# Nanobody design against a Chitinophagaceae PepSY-like protein

The target is a beta-lactamase-inhibitor-like, PepSY-like domain-containing protein from a Chitinophagaceae bacterium.

Target sequence: MATVALTVSAFAADVNKVSYRAIKHFTAEFKAAENVKWEVKEQFTRARFMYDGIPMEIYYSTDGELIGTSRLVQFESLPTRALVSLKERYKGYDFAEVIYFEHAQEGTHFYITAIKDGIKKVLKVDTEGSVSVFTKY

Starting nanobody, 116 residues: EVQLVESGGGLVQAGGSLRLSCAASGSISSFLFMGWYRQAPGKQRVVVASITSGGSTKYSNSVKGRFTISRDNAKNTVYLQMNSLKPEDTAVYYCWLLLLLPFEYWGQGTQVTVSS

In silico complex, binder last:
Amino acid sequence: MATVALTVSAFAADVNKVSYRAIKHFTAEFKAAENVKWEVKEQFTRARFMYDGIPMEIYYSTDGELIGTSRLVQFESLPTRALVSLKERYKGYDFAEVIYFEHAQEGTHFYITAIKDGIKKVLKVDTEGSVSVFTKY
Amino acid sequence: EVQLVESGGGLVQAGGSLRLSCAASGSISSFLFMGWYRQAPGKQRVVVASITSGGSTKYSNSVKGRFTISRDNAKNTVYLQMNSLKPEDTAVYYCWLLLLLPFEYWGQGTQVTVSS
Repeated sequence: MATVALTVSAFAADVNKVSYRAIKHFTAEFKAAENVKWEVKEQFTRARFMYDGIPMEIYYSTDGELIGTSRLVQFESLPTRALVSLKERYKGYDFAEVIYFEHAQEGTHFYITAIKDGIKKVLKVDTEGSVSVFTKY
Repeated sequence: EVQLVESGGGLVQAGGSLRLSCAASGSISSFLFMGWYRQAPGKQRVVVASITSGGSTKYSNSVKGRFTISRDNAKNTVYLQMNSLKPEDTAVYYCWLLLLLPFEYWGQGTQVTVSS
């Protein structure tokens, strides 16, 4: 089940609290963005939005530095090597939505949640198809 | 599997120093934000300091000039250097790491007690 993190609490974020640097970057990069919800926290600023039907998120520092962006993608968008590895190493697991993440400094990775018997693992997949466990809960 | 273990807390006299460490079991270079929170008895957990993946830092007004957040990506550790400690700094200090919401991680906390 793909879950867009659009919540009613997103209305609490006032766009006037977002740094000018973040607003300038966002409006230049995502001119066609729809349903934009800003969340201003003490540690970061996040925008959640729709772009051409795709749910996306973008994270800024409180000073407006771009930190990273994410979007949901299909399971089949994973590299072939990762698809094979997941089927072999995680038999019996259900897989939640795949997050395509562009980190401004670390580059692109995929994150996928694998679930079995109520235990969740967040898996990290690089563009070469290498799969590792990032966390579990 | 990211697990966070804080250390370096303890009892110290006012004016003293402590260095808190938060050792992560996974790579911290992947996280967008890292930071420290604290919770004094009977109070809400509040932010103390944060550092972005790009190295930008932010501090609460109550600790500016006294506390320094840093990280060592090679050791997967986040630090909080606390100088000129005051009794009002007494709290449980929590390490916090954010990959991207909702994937955030908290340590168990380490007690800092500053005696006058």

Numbering is sequential along each chain, with no antibody scheme applied. The target's site spans strands bearing Y59, I67, I99, F101, H103, Y111 and F134, along with loops carrying Q43, F44 and E65. All structures and binding outcomes here are computational predictions, and none comes from an assay. Each variant is compared with the parent sequence, the best design up to that point.

## L32I+S53Q

L32I+S53Q weakens predicted affinity and is dropped. In the parent, CDR1's L32 lies against target Y59, I67, F101 and H103, and CDR2's S53 hydrogen-bonds to that histidine. The variant cannot be placed reliably, so its contacts offer no explanation.

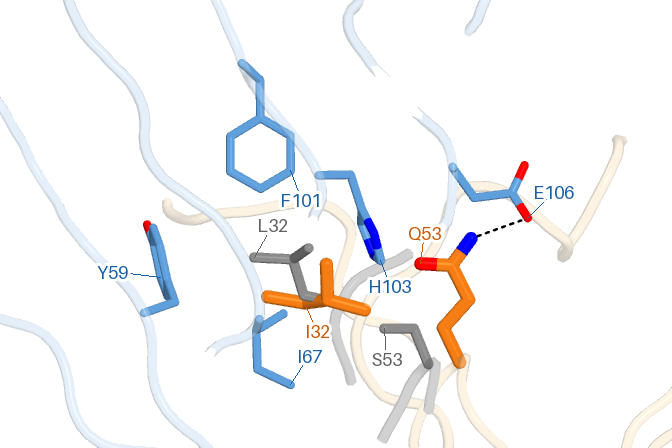
L32I+S53Q near target Y59, I67, F101 and H103, with old side chains gray, new ones orange and target residues blue. Each close-up shows one of several predicted models, with close polar atoms joined by dashes; the description keeps to bonds found in a majority of the models.

## L32I+L98Y+L100I+L101S

The prediction for L32I+L98Y+L100I+L101S is better binding, and it becomes the parent sequence. In CDR3, Y98 keeps leucine's contact with target F44 and adds hydrogen bonds to R46 and Y59. Binder S101 exchanges packing against target F44 and R46 for a hydrogen bond to R48. Binder I100 shifts from target Y59 toward F101, and I32 leaves target H103. Hydroxyls plausibly suit the arginines better than leucines do, though no mutation is isolated.

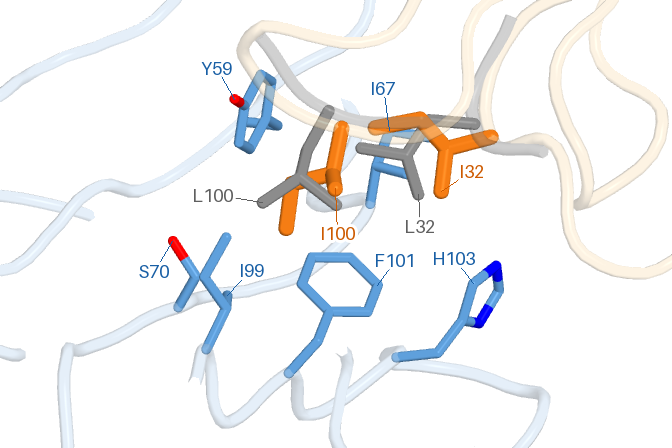
L32I and L100I beside target Y59, I67, I99 and F101.

## G26S+S30K+F31W+T52S

G26S+S30K+F31W+T52S likely makes a looser binder and is set aside. Binder K30 gives up serine's contacts with target K124 and F134 for a salt bridge to E106. W31 still meets target F134, and position 26 makes no lasting contact. S52, lacking threonine's methyl, only grazes target I67. The lost contacts may outweigh the salt bridge.

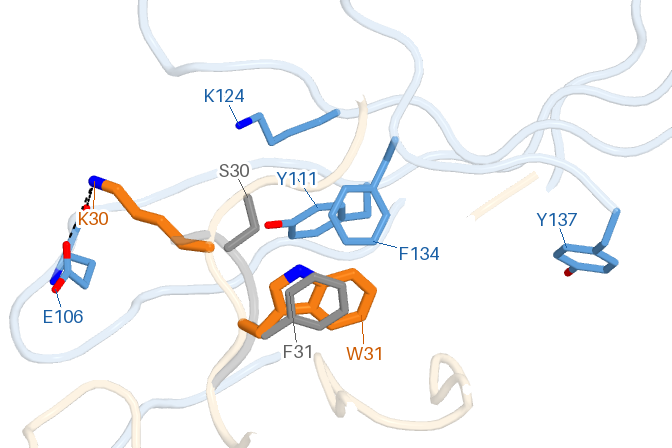
S30K and F31W near target E106, K124 and F134.

## F33A+G54S

With F33A+G54S, predicted affinity rises sharply, and both mutations are kept. Binder F33 rests against target F44, Y59 and I67, whereas A33 only brushes Q43 and F44. S54, like the glycine, makes only glancing contact. Meanwhile binder I32 reaches target F44, and S30 gains target H103 and Y111. Removing the ring may let CDR1 settle better, although G54S could contribute.

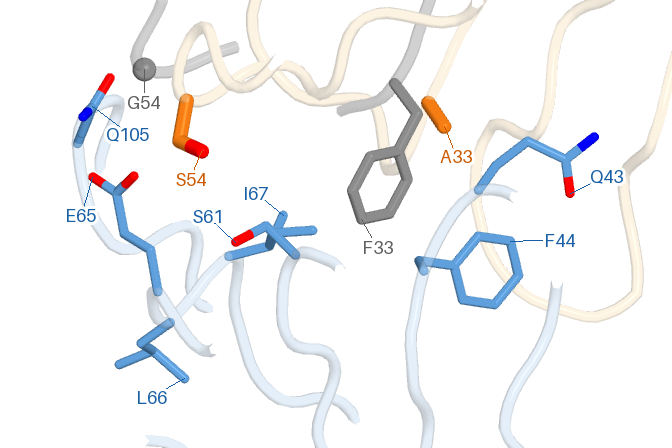
F33A+G54S with target Q43, F44, E65 and I67.

## Y98M+I100L

Y98M+I100L lowers computed affinity, so the parent stands. Binder M98 still touches target F44 but lacks the hydroxyl that bonds to R46. L100 retains target F101 and Y111 while losing isoleucine's contacts with Y59 and I99. Either loss could matter.

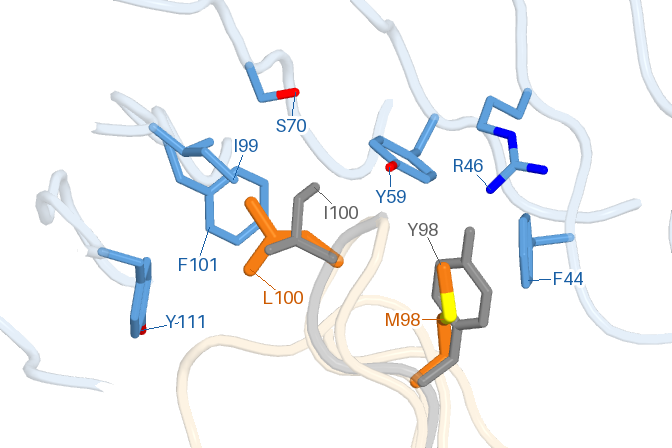
Y98M+I100L among target F44, R46, Y59 and F101.

## S56H+F103Q

For S56H+F103Q, the computed call is far worse, and neither is kept. In CDR2, H56 turns light contact with target S61 and D63 into packing and a hydrogen bond. In CDR3, Q103 bonds to target Y137 but abandons the phenylalanine's contact with V122. Losing that nonpolar contact is a plausible cause.

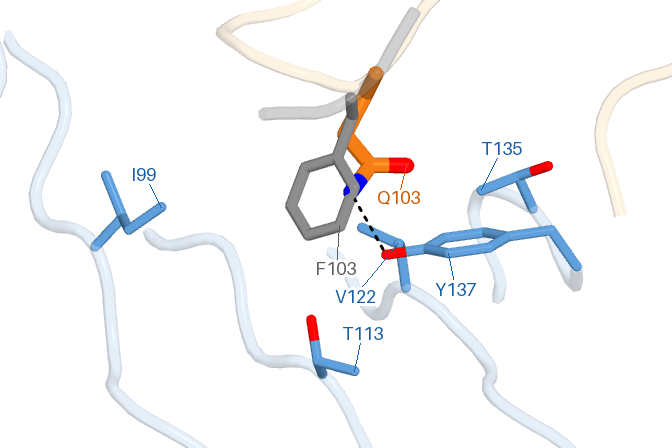
F103Q near target V122, T135 and Y137.

## S29N+P102L

S29N+P102L is expected to bind more loosely than the parent, which stays. Binder position 29 moves from touching target E106 to hydrogen-bonding with K124, while position 102 remains marginal. Elsewhere, binder S30 loses target H103 and Y111, and I100 also loses Y111, suggesting that both loops sit less well.

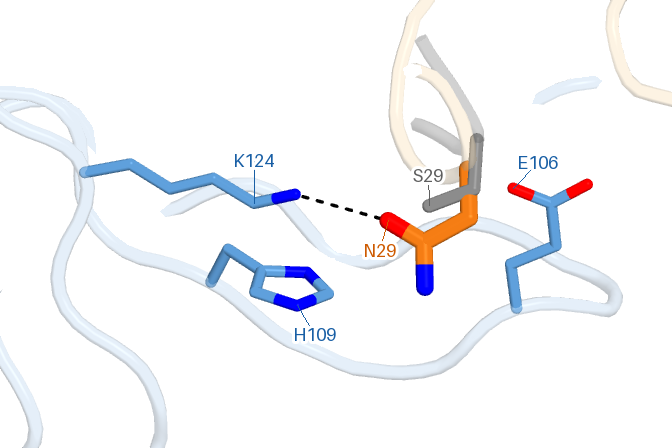
S29N beside target E106, H109 and K124.

## I100L+S101I

Should the binder carry I100L+S101I, its predicted affinity falls steeply, so the pair is discarded. L100 keeps isoleucine's partners, but binder I101 replaces the hydrogen bond to target R48 with packing against R46. A hydrocarbon probably suits this charged patch poorly. Binder S30 and K58 also lose contacts.

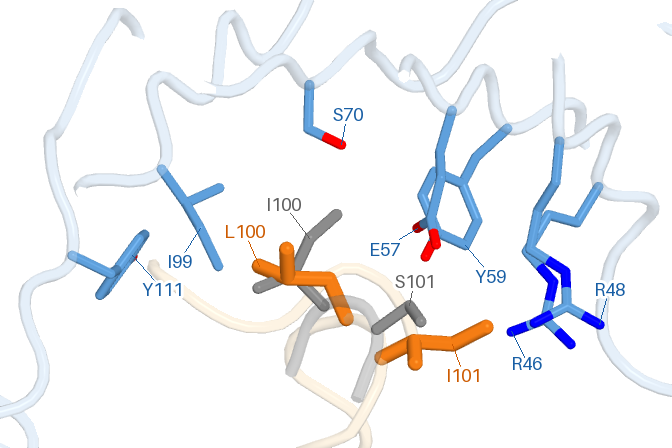
I100L+S101I with target R46, R48, Y59 and I99.

## S30R+I32Y

S30R+I32Y greatly weakens modelled affinity and is not retained. In the parent, S30 engages target H103 and Y111, and I32 nestles among target F44, Y59, I67 and F101. No dependable binding arrangement emerges for the variant, so crowding by the larger side chains is only a guess.

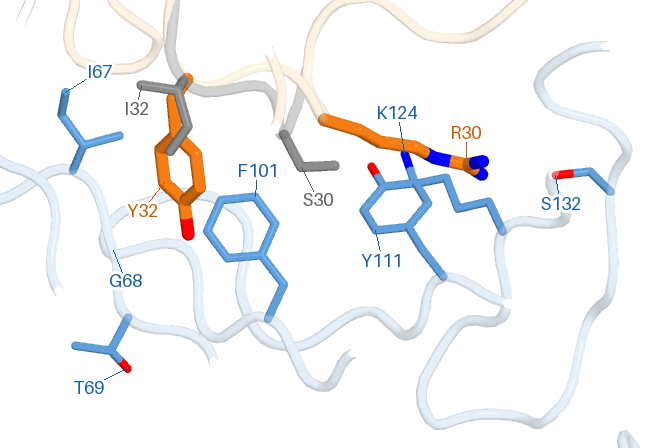
S30R+I32Y laid onto the parent's pose, near target I67, F101, Y111 and K124.

## W96N+I100V+Y105Q

W96N+I100V+Y105Q comes out better in prediction and becomes the parent sequence. Binder N96 and Q105 replace aromatic packing with hydrogen bonds to target Q43 and T135, respectively. The smaller V100 keeps target Y59 and F101. The binder's E1 and V2 also gain backbone hydrogen bonds to target V133 and F134. Amides may match these polar partners better, but the gain belongs to the trio.

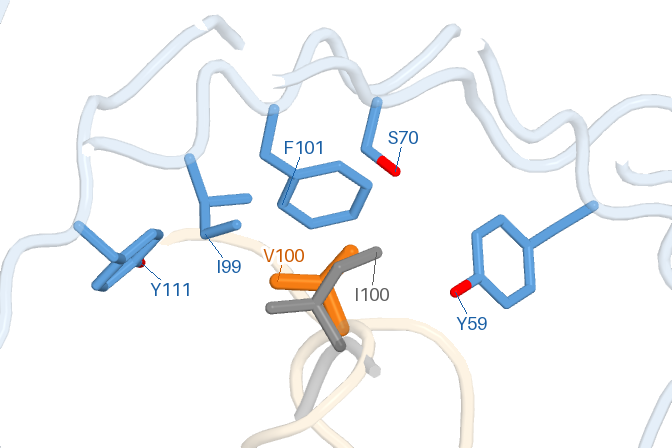
I100V among target Y59, I99, F101 and Y111.

## S53Q

S53Q likely makes a tighter binder and is carried forward. Glutamine preserves serine's hydrogen bond to target H103 and also lies against H103 and E106, so its extra reach probably helps. Binder S27 gains a backbone bond to target K124. The same mutation fares worse alongside L32I in the starting design, which suggests that its value depends on the surrounding sequence.

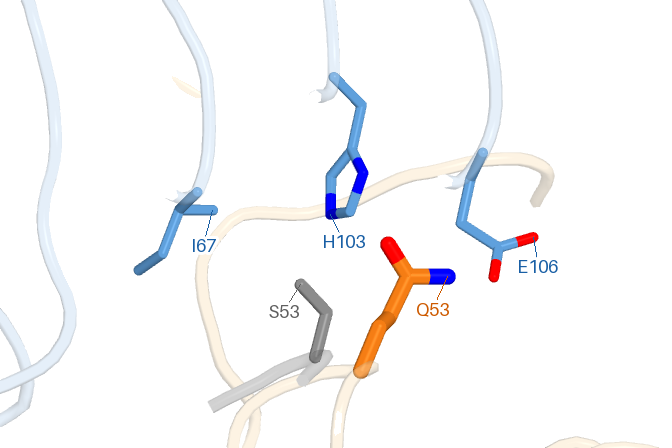
S53Q beside target I67, H103 and E106.

## F31L+S101R

With F31L+S101R, expected affinity drops sharply, and the parent stands. L31 keeps the backbone bond to target H103. Binder R101 forms salt bridges with target E57 and E97 but loses serine's bonds to R48 and Y59. Its bulk and charge may be unwelcome near the target's arginines, and CDR1 also loses bonds to target K124 and H109.

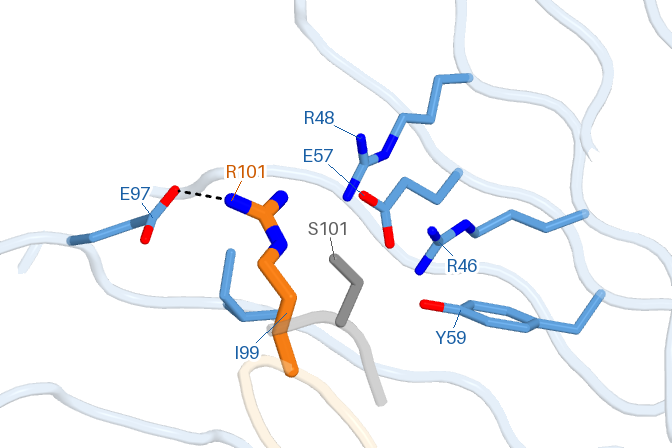
S101R near target R46, R48, E57 and E97.

## I32S+Q53S

I32S+Q53S cuts predicted affinity substantially and is dropped. Binder S32 only skims the hydrophobic patch that isoleucine fills. S53 keeps its bond to target H103 but gives up glutamine's packing. Both losses probably contribute.

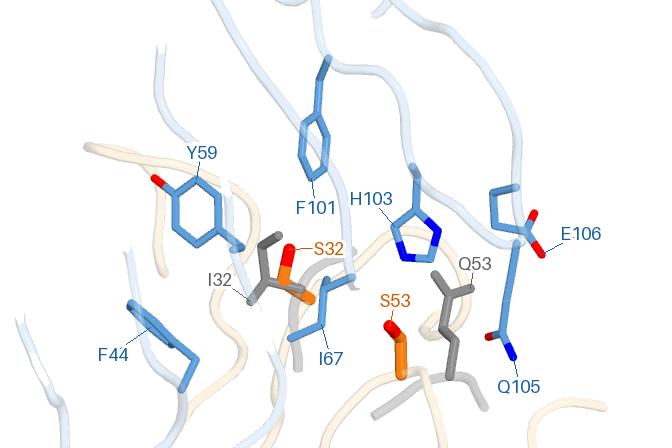
I32S+Q53S with target F44, Y59, I67, F101 and H103.

## I32Y+Q53S+S101P

The computed verdict on I32Y+Q53S+S101P is far worse, leaving the parent unchanged. As with the earlier I32Y variant, no trustworthy complex results. Tyrosine may overfill the space beside target F44 and I67. However, S53 also shortens a useful side chain, and proline removes the hydroxyl that bonds to target R48.

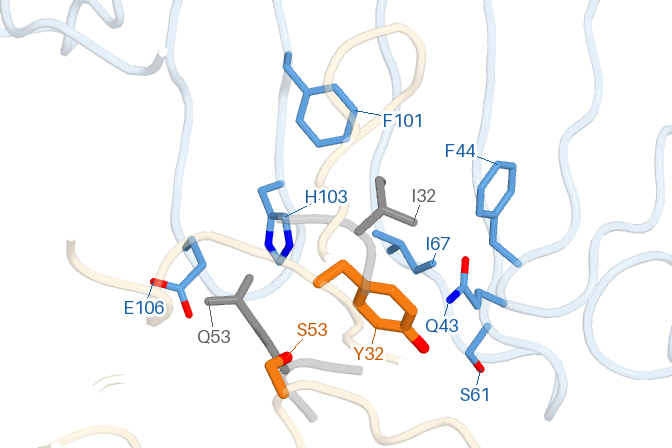
I32Y and Q53S near target F44, I67, F101 and H103.

## M34Q+S54D+Y98H

M34Q+S54D+Y98H is predicted to make a much looser binder and is rejected. Binder position 34 goes from brushing target Q43 to a backbone bond with it. D54 bonds to target S61 in place of E65, possibly avoiding a like charge. H98 keeps target F44 but, like methionine, loses R46. CDR1 also loses bonds to target K124 and H109, so several causes are possible.

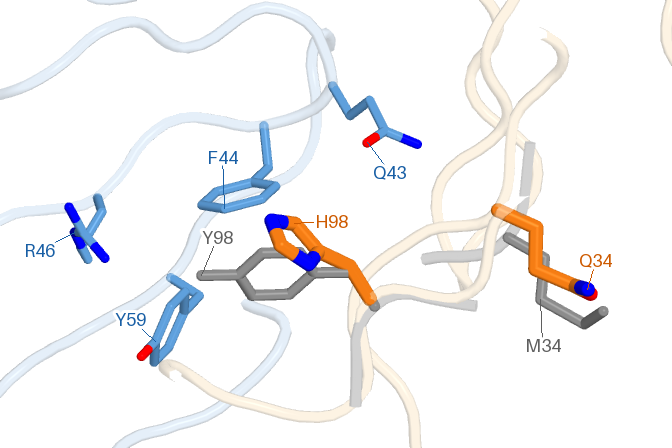
Y98H and M34Q with target Q43, F44, R46 and Y59.

## I32V+F103L

Should the binder carry I32V+F103L, its predicted affinity holds about steady, and the parent is retained. V32 still meets target F44, Y59, I67 and F101, and L103 still meets target I99, Y111 and V122. Both positions appear to tolerate a somewhat smaller hydrophobic side chain.

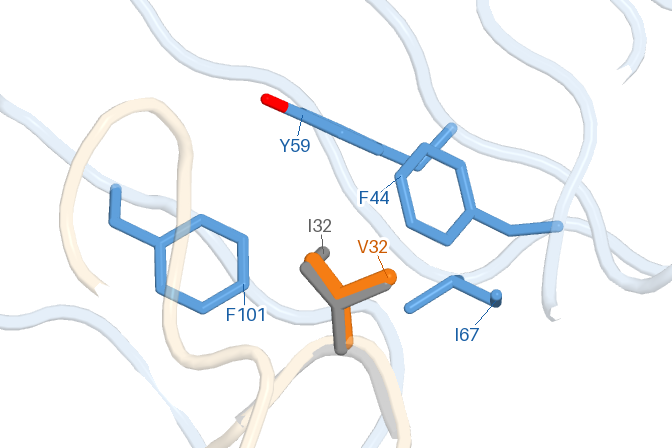
I32V among target F44, Y59, I67 and F101.

## S50R

S50R severely weakens predicted affinity and is not kept. The parent's S50, in CDR2, sits against target Q43, and the variant has no reliable placement. Arginine is probably too large for this close approach to the target loop.

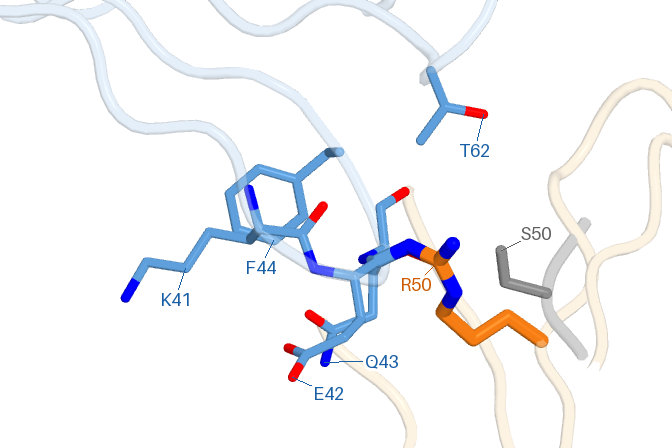
S50R near target K41, E42, Q43 and F44.

## The resulting design

The best design carries L32I+F33A+S53Q+G54S+W96N+L98Y+L100V+L101S+Y105Q. It is predicted to bind far better than the start, with a confidently modelled interface.

Final sequence: EVQLVESGGGLVQAGGSLRLSCAASGSISSFIAMGWYRQAPGKQRVVVASITQSGSTKYSNSVKGRFTISRDNAKNTVYLQMNSLKPEDTAVYYCNLYLVSPFEQWGQGTQVTVSS

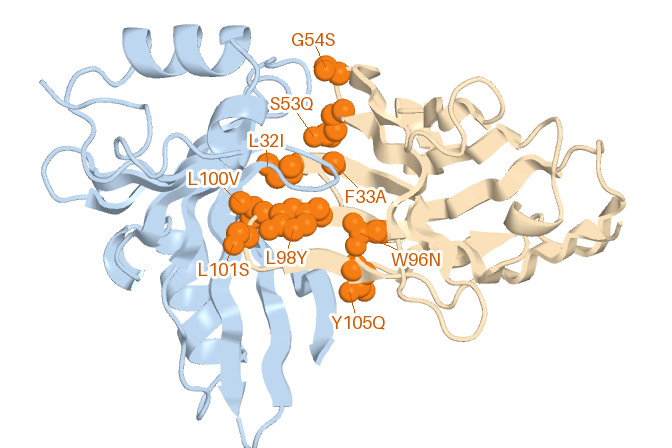
The final complex, with the target pale blue, the binder pale orange and side chains that differ from the start as orange spheres.

## What the target wants

The predictions favor moderately sized hydrophobic side chains at the center of the site. Binder position 32 takes isoleucine or valine against target F44, Y59, I67 and F101, with binder V100 covering part of the same patch. Binder position 103 takes phenylalanine or leucine against target I99, Y111 and V122.

Around that center, they favor neutral hydrogen-bonding groups: binder Y98 for target R46, S101 for target R48, Q53 for target H103, N96 for target Q43 and Q105 for target T135. Small residues are preferred at binder positions 33 and 50, beside target Q43, and at position 30.

They disfavor long, positively charged side chains at binder positions 30, 50 and 101, even where salt bridges form. Variants with tyrosine or serine at 32, methionine or histidine at 98, isoleucine or proline at 101, or glutamine at 103 also fare worse. Only S53Q and S50R are tested alone, so the other preferences are inferred from combinations.